# Designing an antibody against ribosomal protein eS6

The target is small ribosomal subunit protein eS6: MVEFKVVVNDIQSGKSYNIPVSGHHANSLIGKKINDEVDGIFVSLPGYKLIITGGTDKDGFPMRQDIPGSTRRRLLLSKGTGFKPKELGKRKKKSIRGNTINQEIVQVNMRVMKPGAKPIEEIIKSETKTEPKEASSSKEKKEEQ

The starting antibody Fv, with heavy (HC) and light (LC) chains each numbered sequentially: VH: QVQLQESGPGLVKPSETLSLTCTVSGFSISRDYWHWVRQAPGKGLEWLGVIKYKIYIYYNTPFTSRLTISVDTSKNQFSLKLSSVTAADTAVYYCAREDKRQNEHWGQGTLVTVSS VL: EIVLTQSPDFQSVTPKEKVTITCRASQSVYFLLHWYQQKPDQSPKLLIKHASELLSGIPSRFSGSGSGTDFTLTINSLEAEDAATYYCQQNKKPPLTFGQGTKLEIK

Computed backbone of the complex, before any changes:
Amino acid sequence: MVEFKVVVNDIQSGKSYNIPVSGHHANSLIGKKINDEVDGIFVSLPGYKLIITGGTDKDGFPMRQDIPGSTRRRLLLSKGTGFKPKELGKRKKKSIRGNTINQEIVQVNMRVMKPGAKPIEEIIKSETKTEPKEASSSKEKKEEQ
Amino acid sequence: QVQLQESGPGLVKPSETLSLTCTVSGFSISRDYWHWVRQAPGKGLEWLGVIKYKIYIYYNTPFTSRLTISVDTSKNQFSLKLSSVTAADTAVYYCAREDKRQNEHWGQGTLVTVSS
Amino acid sequence: EIVLTQSPDFQSVTPKEKVTITCRASQSVYFLLHWYQQKPDQSPKLLIKHASELLSGIPSRFSGSGSGTDFTLTINSLEAEDAATYYCQQNKKPPLTFGQGTKLEIK
Repeated sequence: MVEFKVVVNDIQSGKSYNIPVSGHHANSLIGKKINDEVDGIFVSLPGYKLIITGGTDKDGFPMRQDIPGSTRRRLLLSKGTGFKPKELGKRKKKSIRGNTINQEIVQVNMRVMKPGAKPIEEIIKSETKTEPKEASSSKEKKEEQ
Repeated sequence: QVQLQESGPGLVKPSETLSLTCTVSGFSISRDYWHWVRQAPGKGLEWLGVIKYKIYIYYNTPFTSRLTISVDTSKNQFSLKLSSVTAADTAVYYCAREDKRQNEHWGQGTLVTVSS
Repeated sequence: EIVLTQSPDFQSVTPKEKVTITCRASQSVYFLLHWYQQKPDQSPKLLIKHASELLSGIPSRFSGSGSGTDFTLTINSLEAEDAATYYCQQNKKPPLTFGQGTKLEIK
């Protein structure tokens, strides 16, 4: 199943927005990498231009820009830029998720590059008001929660 | 149980507008993605476009100037209009639902013939 | 636009034999490929989504494999009711596209 929680950061407003993405719009995110541009239409934000800044997999491991691929890897970390070992005489292995989105990612972080005509708050509120919960829920009774 | 049923004229004259409606029962048209697909006799499947109510419309490239897809939430229907038709637009037209798990529900299809 | 090319276009097969149909995409669609079965005068039926995920109610003799650009649909022991036309469809990005189809007939 392909679905993501997209966290959109709007630096101009100082706010972040959680937008669920599923269906073929979620499919459009598969294979995209950190720093790729995303047309806002695919996250229900028409007119916006977004950039992927990161993400988190199903087990909570963050994506890293400098690690190619879409899988989780155990990497031996050594003394380097921004890393200081705390154990005597040894480098640490840590699990790190690559820079490419696949179906094991649950959260995708983005920031606004170009705003659309409507504020994100208005778009989200309009979508919420148009989704009555009674009729559509009957079809989804058999789905896992 | 979600059911989709295409309806509309089976015969359309050249240069006129082909108009079809998909009536949906068992699920609200205001949610999920709703597709139109067609199939010329003896030919393969051709995707025409998709709509998600108030959020998104995408038309396949050859149809961008002629195709309109719309939703009527009060009737729980979505519609297709294809203007300036020719014999090449003769096909069986299908409507289909794509849910959030990417399962699908298809209508039975309706044949539209473009002929004088 | 992503073009899907199926092979073969047509195959006449004996019941109980294994059937393999391939689909090649012009660019990577990752795992986002569907397989459909269409019998005469019927709407298409989704058999497999996301390359290998068999839908509920579809016989286990059907299977799918592949990723990226090369995909395979397999029918391990063909039944007479499997005579149909089979289509692959990519769901990676609009415009969504189908392969040209593979017609299976029973000898």

All structures and outcomes here are computed rather than measured, with binding judged by how each predicted interface scores.

## Around target residues 24 to 30

What happens when HC Tyr56Ala trims an aromatic ring in CDR-H2 to a methyl group?

Prediction: The mutation is neutral, and the starting design remains the baseline. The tyrosine lies against target His24, His25 and Ile41, while alanine reaches only Ile41. The pose shifts, and HC Glu98 loses a hydrogen bond to the target backbone as LC Lys92 gains one, which may partly compensate.

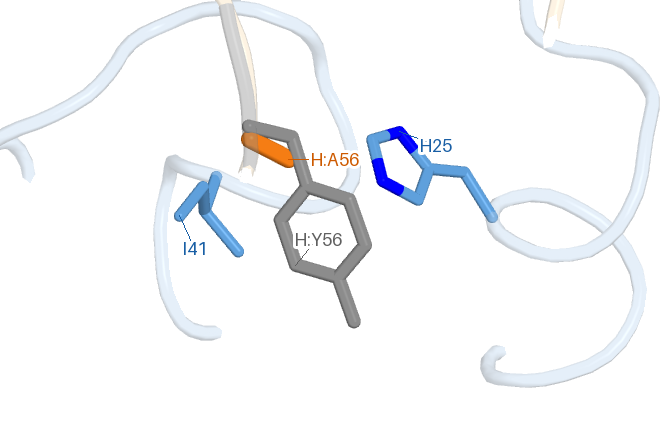
HC Tyr56Ala, with the old side chain in gray overlaid on the new pose, the new one in orange, and target His25 and Ile41 in blue. Throughout, dashed lines are the polar contacts of just the one model drawn; only those that persist from model to model count as bonds in the text.

How does a similar trim fare in CDR-L1, with LC Leu32Ala?

Prediction: It scores below the baseline. Leucine rests against target Asn27 and Ile30, and alanine is probably too short to fill that space. The variant has no reliable pose to confirm this.

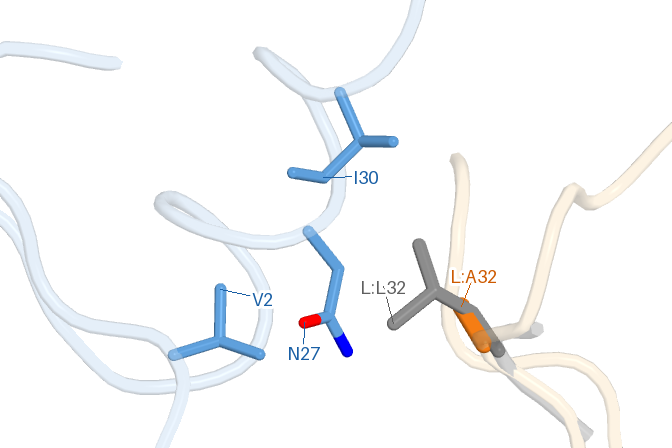
LC Leu32Ala beside target Val2, Asn27 and Ile30.

What does reversing a charge in CDR-H3, with HC Glu98Lys, do?

Prediction: The effect is negative. Glutamate hydrogen-bonds to both the backbone and the side chain of target His24. The variant's placement is uncertain, but lysine's charged amine cannot accept hydrogen bonds, a likely reason for the loss.

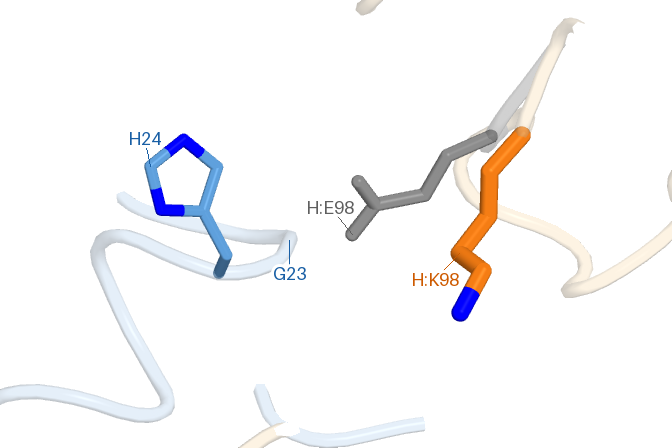
HC Glu98Lys beside target Gly23 and His24.

## The CDR3 loops and their neighbors

Suppose HC Arg101Asp and LC Lys92His come together?

Prediction: The pair is strongly deleterious. In the baseline, the arginine touches target Met1 and Glu143, and the lysine hydrogen-bonds to the backbone of target Ser28 and Ile30. Aspartate might repel that glutamate, and histidine might not reach the backbone. No dependable pose emerges, and neither mutation can be blamed alone.

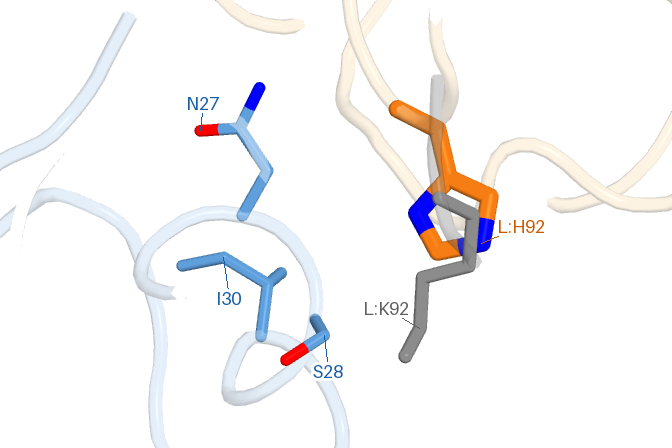
LC Lys92His with target Asn27, Ser28 and Ile30.

What if HC Lys100Tyr exchanges a charge for a ring?

Prediction: It is tolerated without gain, so the baseline stands. A salt bridge to target Glu140 gives way to glancing contact with target Glu3, Ser22 and Gly23 in a shifted pose. The bridge therefore seems dispensable.

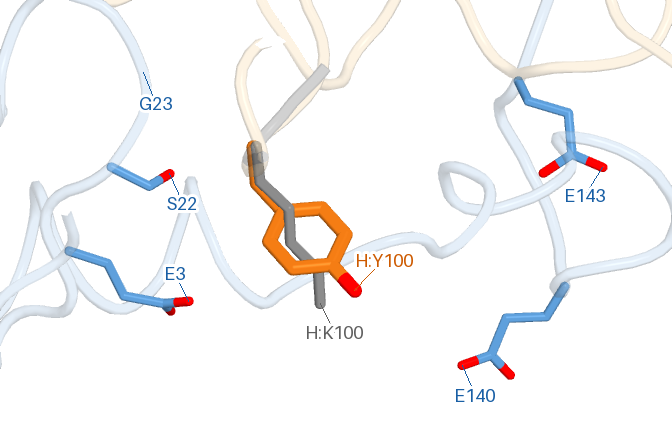
HC Lys100Tyr with target Glu3, Ser22, Gly23, Glu140 and Glu143.

## The CDR1 loops and the base of CDR-H3

How does a larger side chain do in CDR-L1, with LC Leu32Phe?

Prediction: The mutation is damaging. Phenylalanine keeps the contacts with target Asn27 and Ile30 and adds Val2, but the binder moves. Despite gains elsewhere, LC Phe31 leaves target Ile30 and LC Asn91 loses a hydrogen bond to target Asn27. With alanine also scoring lower, leucine looks well sized for this spot.

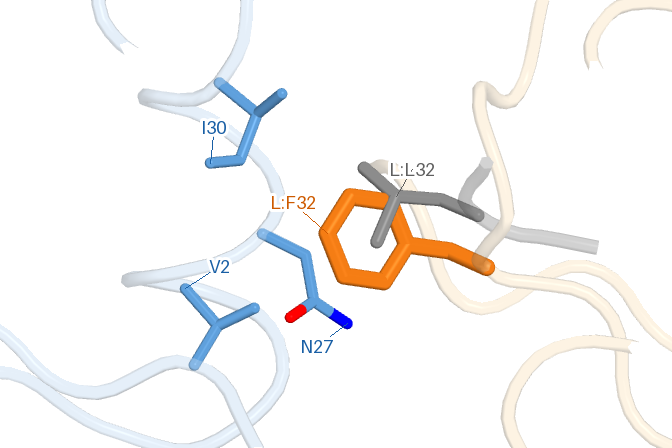
LC Leu32Phe beside target Val2, Asn27 and Ile30.

What follows when HC Tyr33Leu puts a branched side chain in CDR-H1?

Prediction: It scores far below the baseline. Tyrosine lies against target His24 and His25 and hydrogen-bonds to the latter. Leucine has neither a flat ring nor a hydroxyl, which may be why the complex cannot be modelled with confidence.

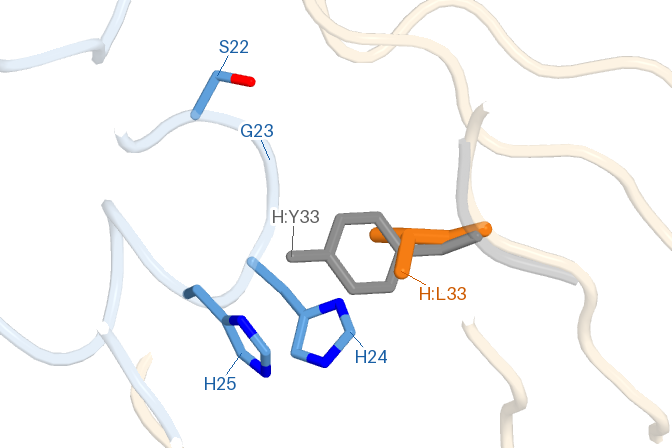
HC Tyr33Leu laid onto the baseline pose, with target Ser22 through His25.

And if LC Tyr30Arg brings a positive charge to CDR-L1?

Prediction: The effect is strongly negative. Tyrosine covers target Ile30 and Gly31, where glycine leaves the backbone open to a flat ring. Flexible, charged arginine plausibly suits that surface poorly, and the binding pose is left unresolved.

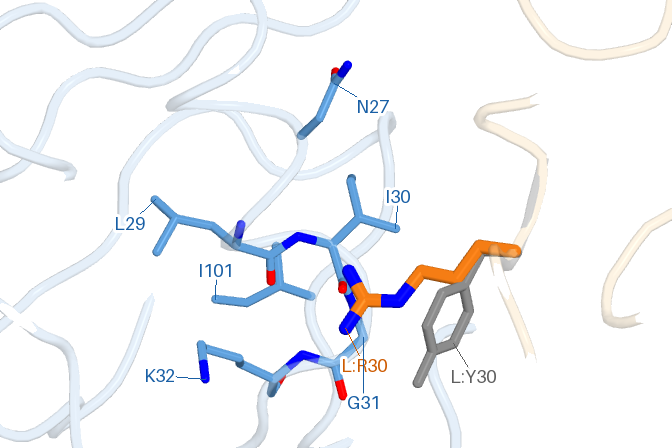
LC Tyr30Arg laid onto the baseline pose, near target Ile30, Gly31 and Lys32.

What comes of combining HC Arg101Asn with LC Phe31Pro?

Prediction: Together they are severely damaging, with no trustworthy pose. The phenylalanine sits among target Val2, Ile30 and Gln103, and proline would cover less of this patch while constraining the loop. Asparagine may also forfeit the arginine's contacts with target Met1 and Glu143, so the causes cannot be separated.

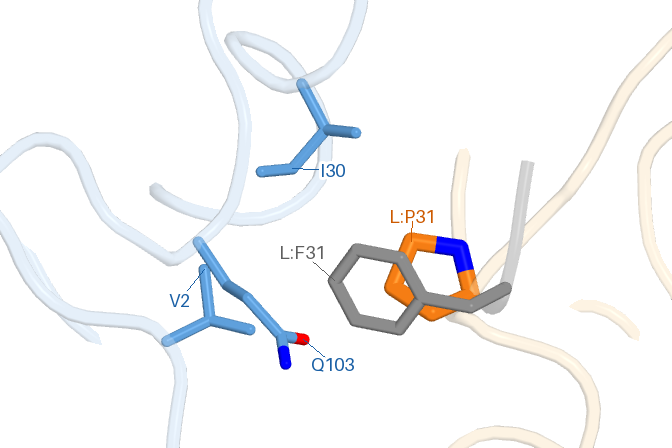
LC Phe31Pro laid onto the baseline pose, with target Val2, Ile30 and Gln103.

How do HC Tyr33Phe and HC Arg97Glu fare together?

Prediction: The pair is beneficial, and both mutations enter the baseline. Phenylalanine stays against target His24 and His25 without the hydrogen bond. The arginine sits near the like charge of target Lys139, whereas glutamate makes no lasting target contact. Relief of repulsion is a plausible reason, but the pose also shifts and this trial isolates neither mutation.

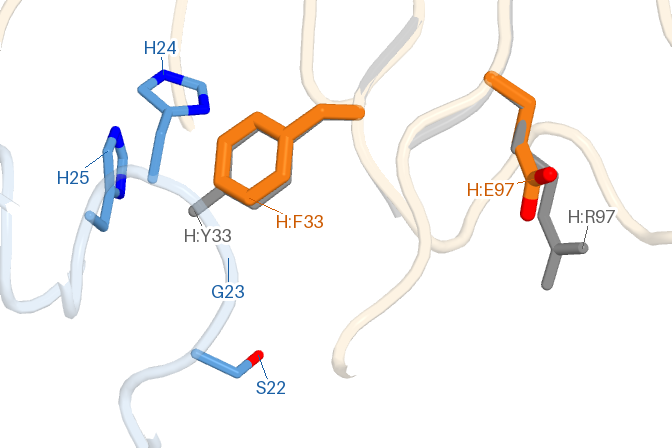
HC Tyr33Phe and HC Arg97Glu, with the old binder overlaid on the new pose and target Ser22 through His25 drawn.

What does an aliphatic side chain do in CDR-L1, with LC Tyr30Leu?

Prediction: It scores far below the new baseline. Leucine is hydrophobic, yet it yields no convincing pose. Since arginine also fares badly, target Ile30 and Gly31 seem to favor something particular to tyrosine, perhaps its broad face.

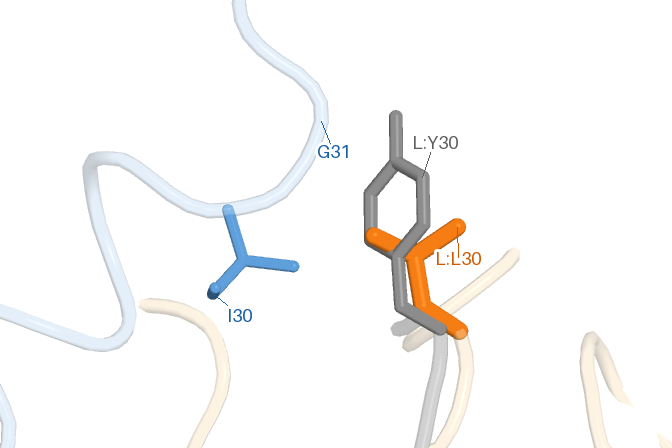
LC Tyr30Leu beside target Ile30 and Gly31.

## CDR-H2 and CDR-L1

What is the effect of removing one hydroxyl, with HC Tyr58Phe?

Prediction: It is strongly deleterious. This tyrosine has no persistent contact with the target, yet the variant cannot be placed reliably. The contacts do not explain the result.

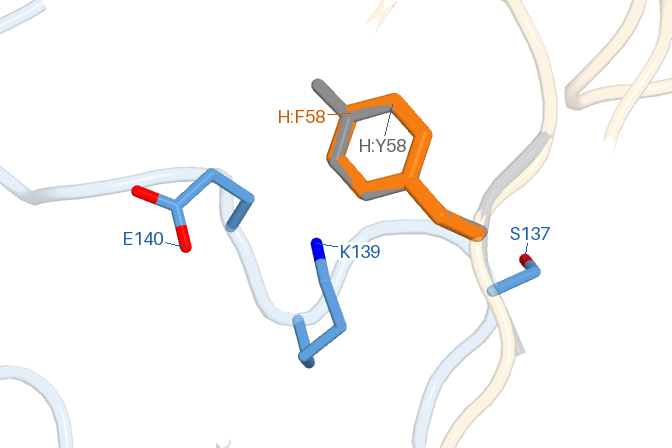
HC Tyr58Phe laid onto the baseline pose, with target Ser137, Lys139 and Glu140.

What about changing two neighbors, with LC Phe31Met and LC Leu32Gln?

Prediction: The effect is large and negative, and the pose is uncertain. Both original residues touch target Ile30, with phenylalanine also meeting Val2 and Gln103, and leucine Asn27. Flexible methionine and polar glutamine probably match this partly hydrophobic patch less well, though either could be responsible.

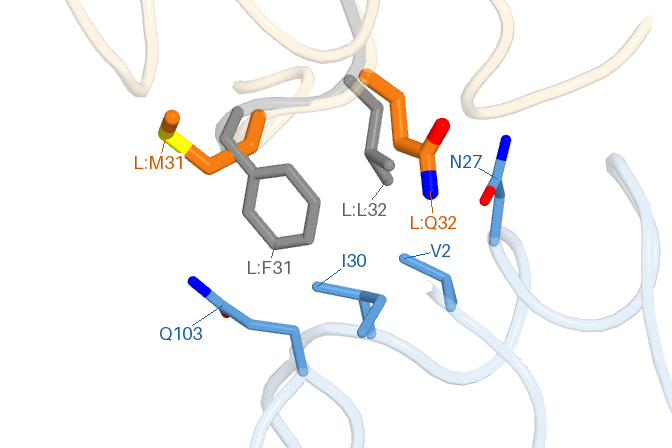
LC Phe31Met and LC Leu32Gln laid onto the baseline pose, with target Val2, Asn27, Ile30 and Gln103.

Where does HC Tyr58Glu, an acid in place of a ring, leave the design?

Prediction: It scores far below the baseline, again without a clear pose. No lost target contact accounts for this. Both substitutions here suggest that tyrosine may support the antibody's own structure.

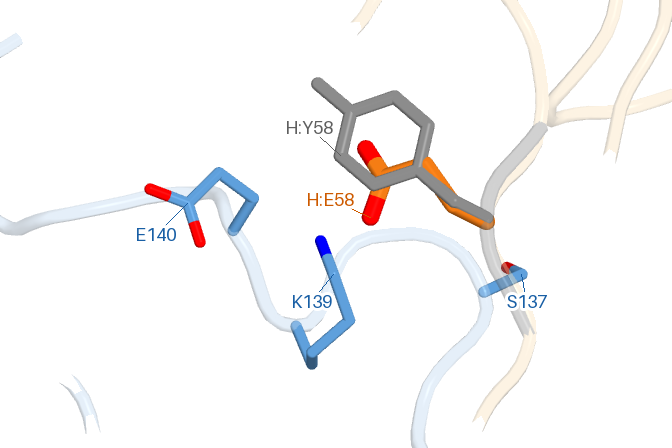
HC Tyr58Glu laid onto the baseline pose, with target Ser137, Lys139 and Glu140.

## The loops around target His24, Asn27 and Ile30

What happens when LC Asn91Arg places a long, charged side chain in CDR-L3?

Prediction: The mutation is advantageous and joins the baseline. Asparagine hydrogen-bonds to target Asn27 through both backbone and side chain, and arginine keeps only the backbone bond. Meanwhile HC Phe33 gains contact with target Gly23, and LC Leu96 with target His24, so the benefit may come indirectly from closer packing nearby.

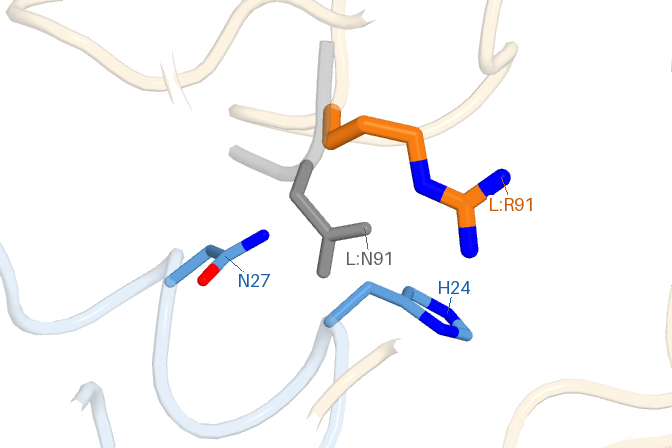
LC Asn91Arg with target His24 and Asn27.

What if HC Phe33Tyr restores the hydroxyl while HC Lys54Ser shortens a side chain in CDR-H2?

Prediction: The pair is neutral and is not carried forward. In a shifted pose, tyrosine adds hydrogen bonds to target His25 and the Ser22 backbone. Serine only grazes target Ser126, and HC Tyr53 takes over the lysine's contact with target Thr130. The new bonds may add little, or the two mutations may cancel.

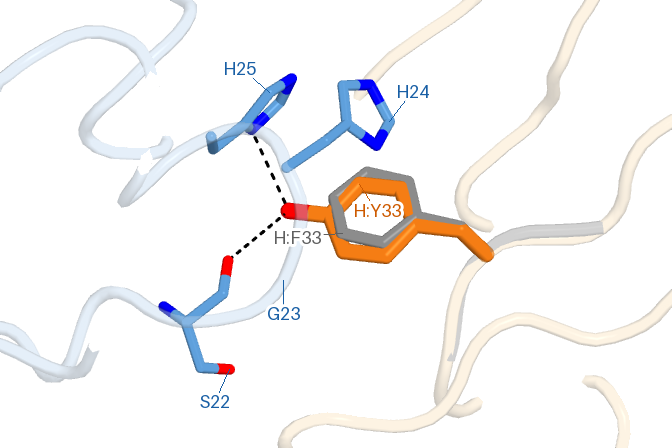
HC Phe33Tyr, with the old binder overlaid on the new pose and target Ser22 through His25 drawn.

How does the design respond to LC Tyr30Asn with LC Phe31Leu?

Prediction: The combination is severely damaging. The two rings cover target Val2, Ile30, Gly31 and Gln103, and their smaller replacements give no credible pose. Lost aromatic surface would fit the earlier trials in this loop, although each mutation's share is unknown.

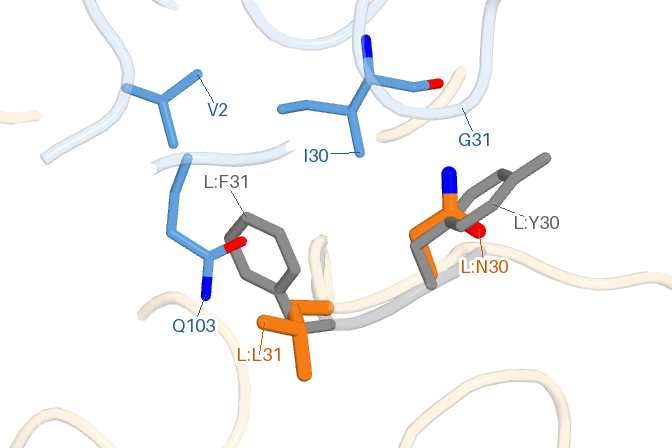
LC Tyr30Asn and LC Phe31Leu laid onto the baseline pose, with target Val2, Ile30, Gly31 and Gln103.

## The whole interface

The best design carries HC Tyr33Phe, HC Arg97Glu and LC Asn91Arg. It scores far above the start, with a confidently predicted interface.

Its sequence is: VH: QVQLQESGPGLVKPSETLSLTCTVSGFSISRDFWHWVRQAPGKGLEWLGVIKYKIYIYYNTPFTSRLTISVDTSKNQFSLKLSSVTAADTAVYYCAEEDKRQNEHWGQGTLVTVSS VL: EIVLTQSPDFQSVTPKEKVTITCRASQSVYFLLHWYQQKPDQSPKLLIKHASELLSGIPSRFSGSGSGTDFTLTINSLEAEDAATYYCQQRKKPPLTFGQGTKLEIK

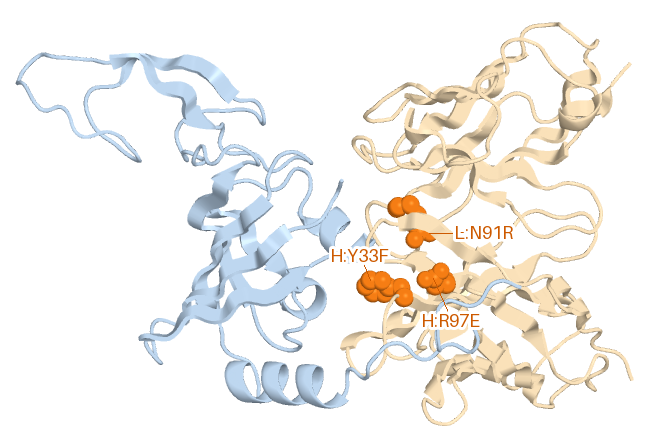
The whole complex, with the target pale blue, the binder pale orange and the mutated side chains as orange spheres.

What, then, does eS6 want from a binder? Around target Gly23, His24 and His25, the predictions favor an aromatic ring at HC 33, either phenylalanine or tyrosine, and a hydrogen-bonding glutamate at HC 98. Around target Val2, Ile30 and Gly31, they favor the rings of LC Tyr30 and LC Phe31 beside the medium-sized LC Leu32, though LC Phe31 is changed only in paired mutations.

Between these patches, HC Gln102, LC Lys92 and the backbone of LC 91 supply modelled hydrogen bonds to target Asn27, with arginine preferred to asparagine at LC 91. Glutamate at HC 97, which removes a positive charge near target Lys139, is favored as part of a pair with HC Phe33.

The predictions argue against removing the CDR1 rings tried here, resizing LC Leu32, reversing the charge of HC Glu98 or replacing HC Tyr58. HC Arg101 also deserves caution, as both pairs that change it score far lower. HC 56 and HC 100 appear more forgiving, each tolerating the one substitution tried.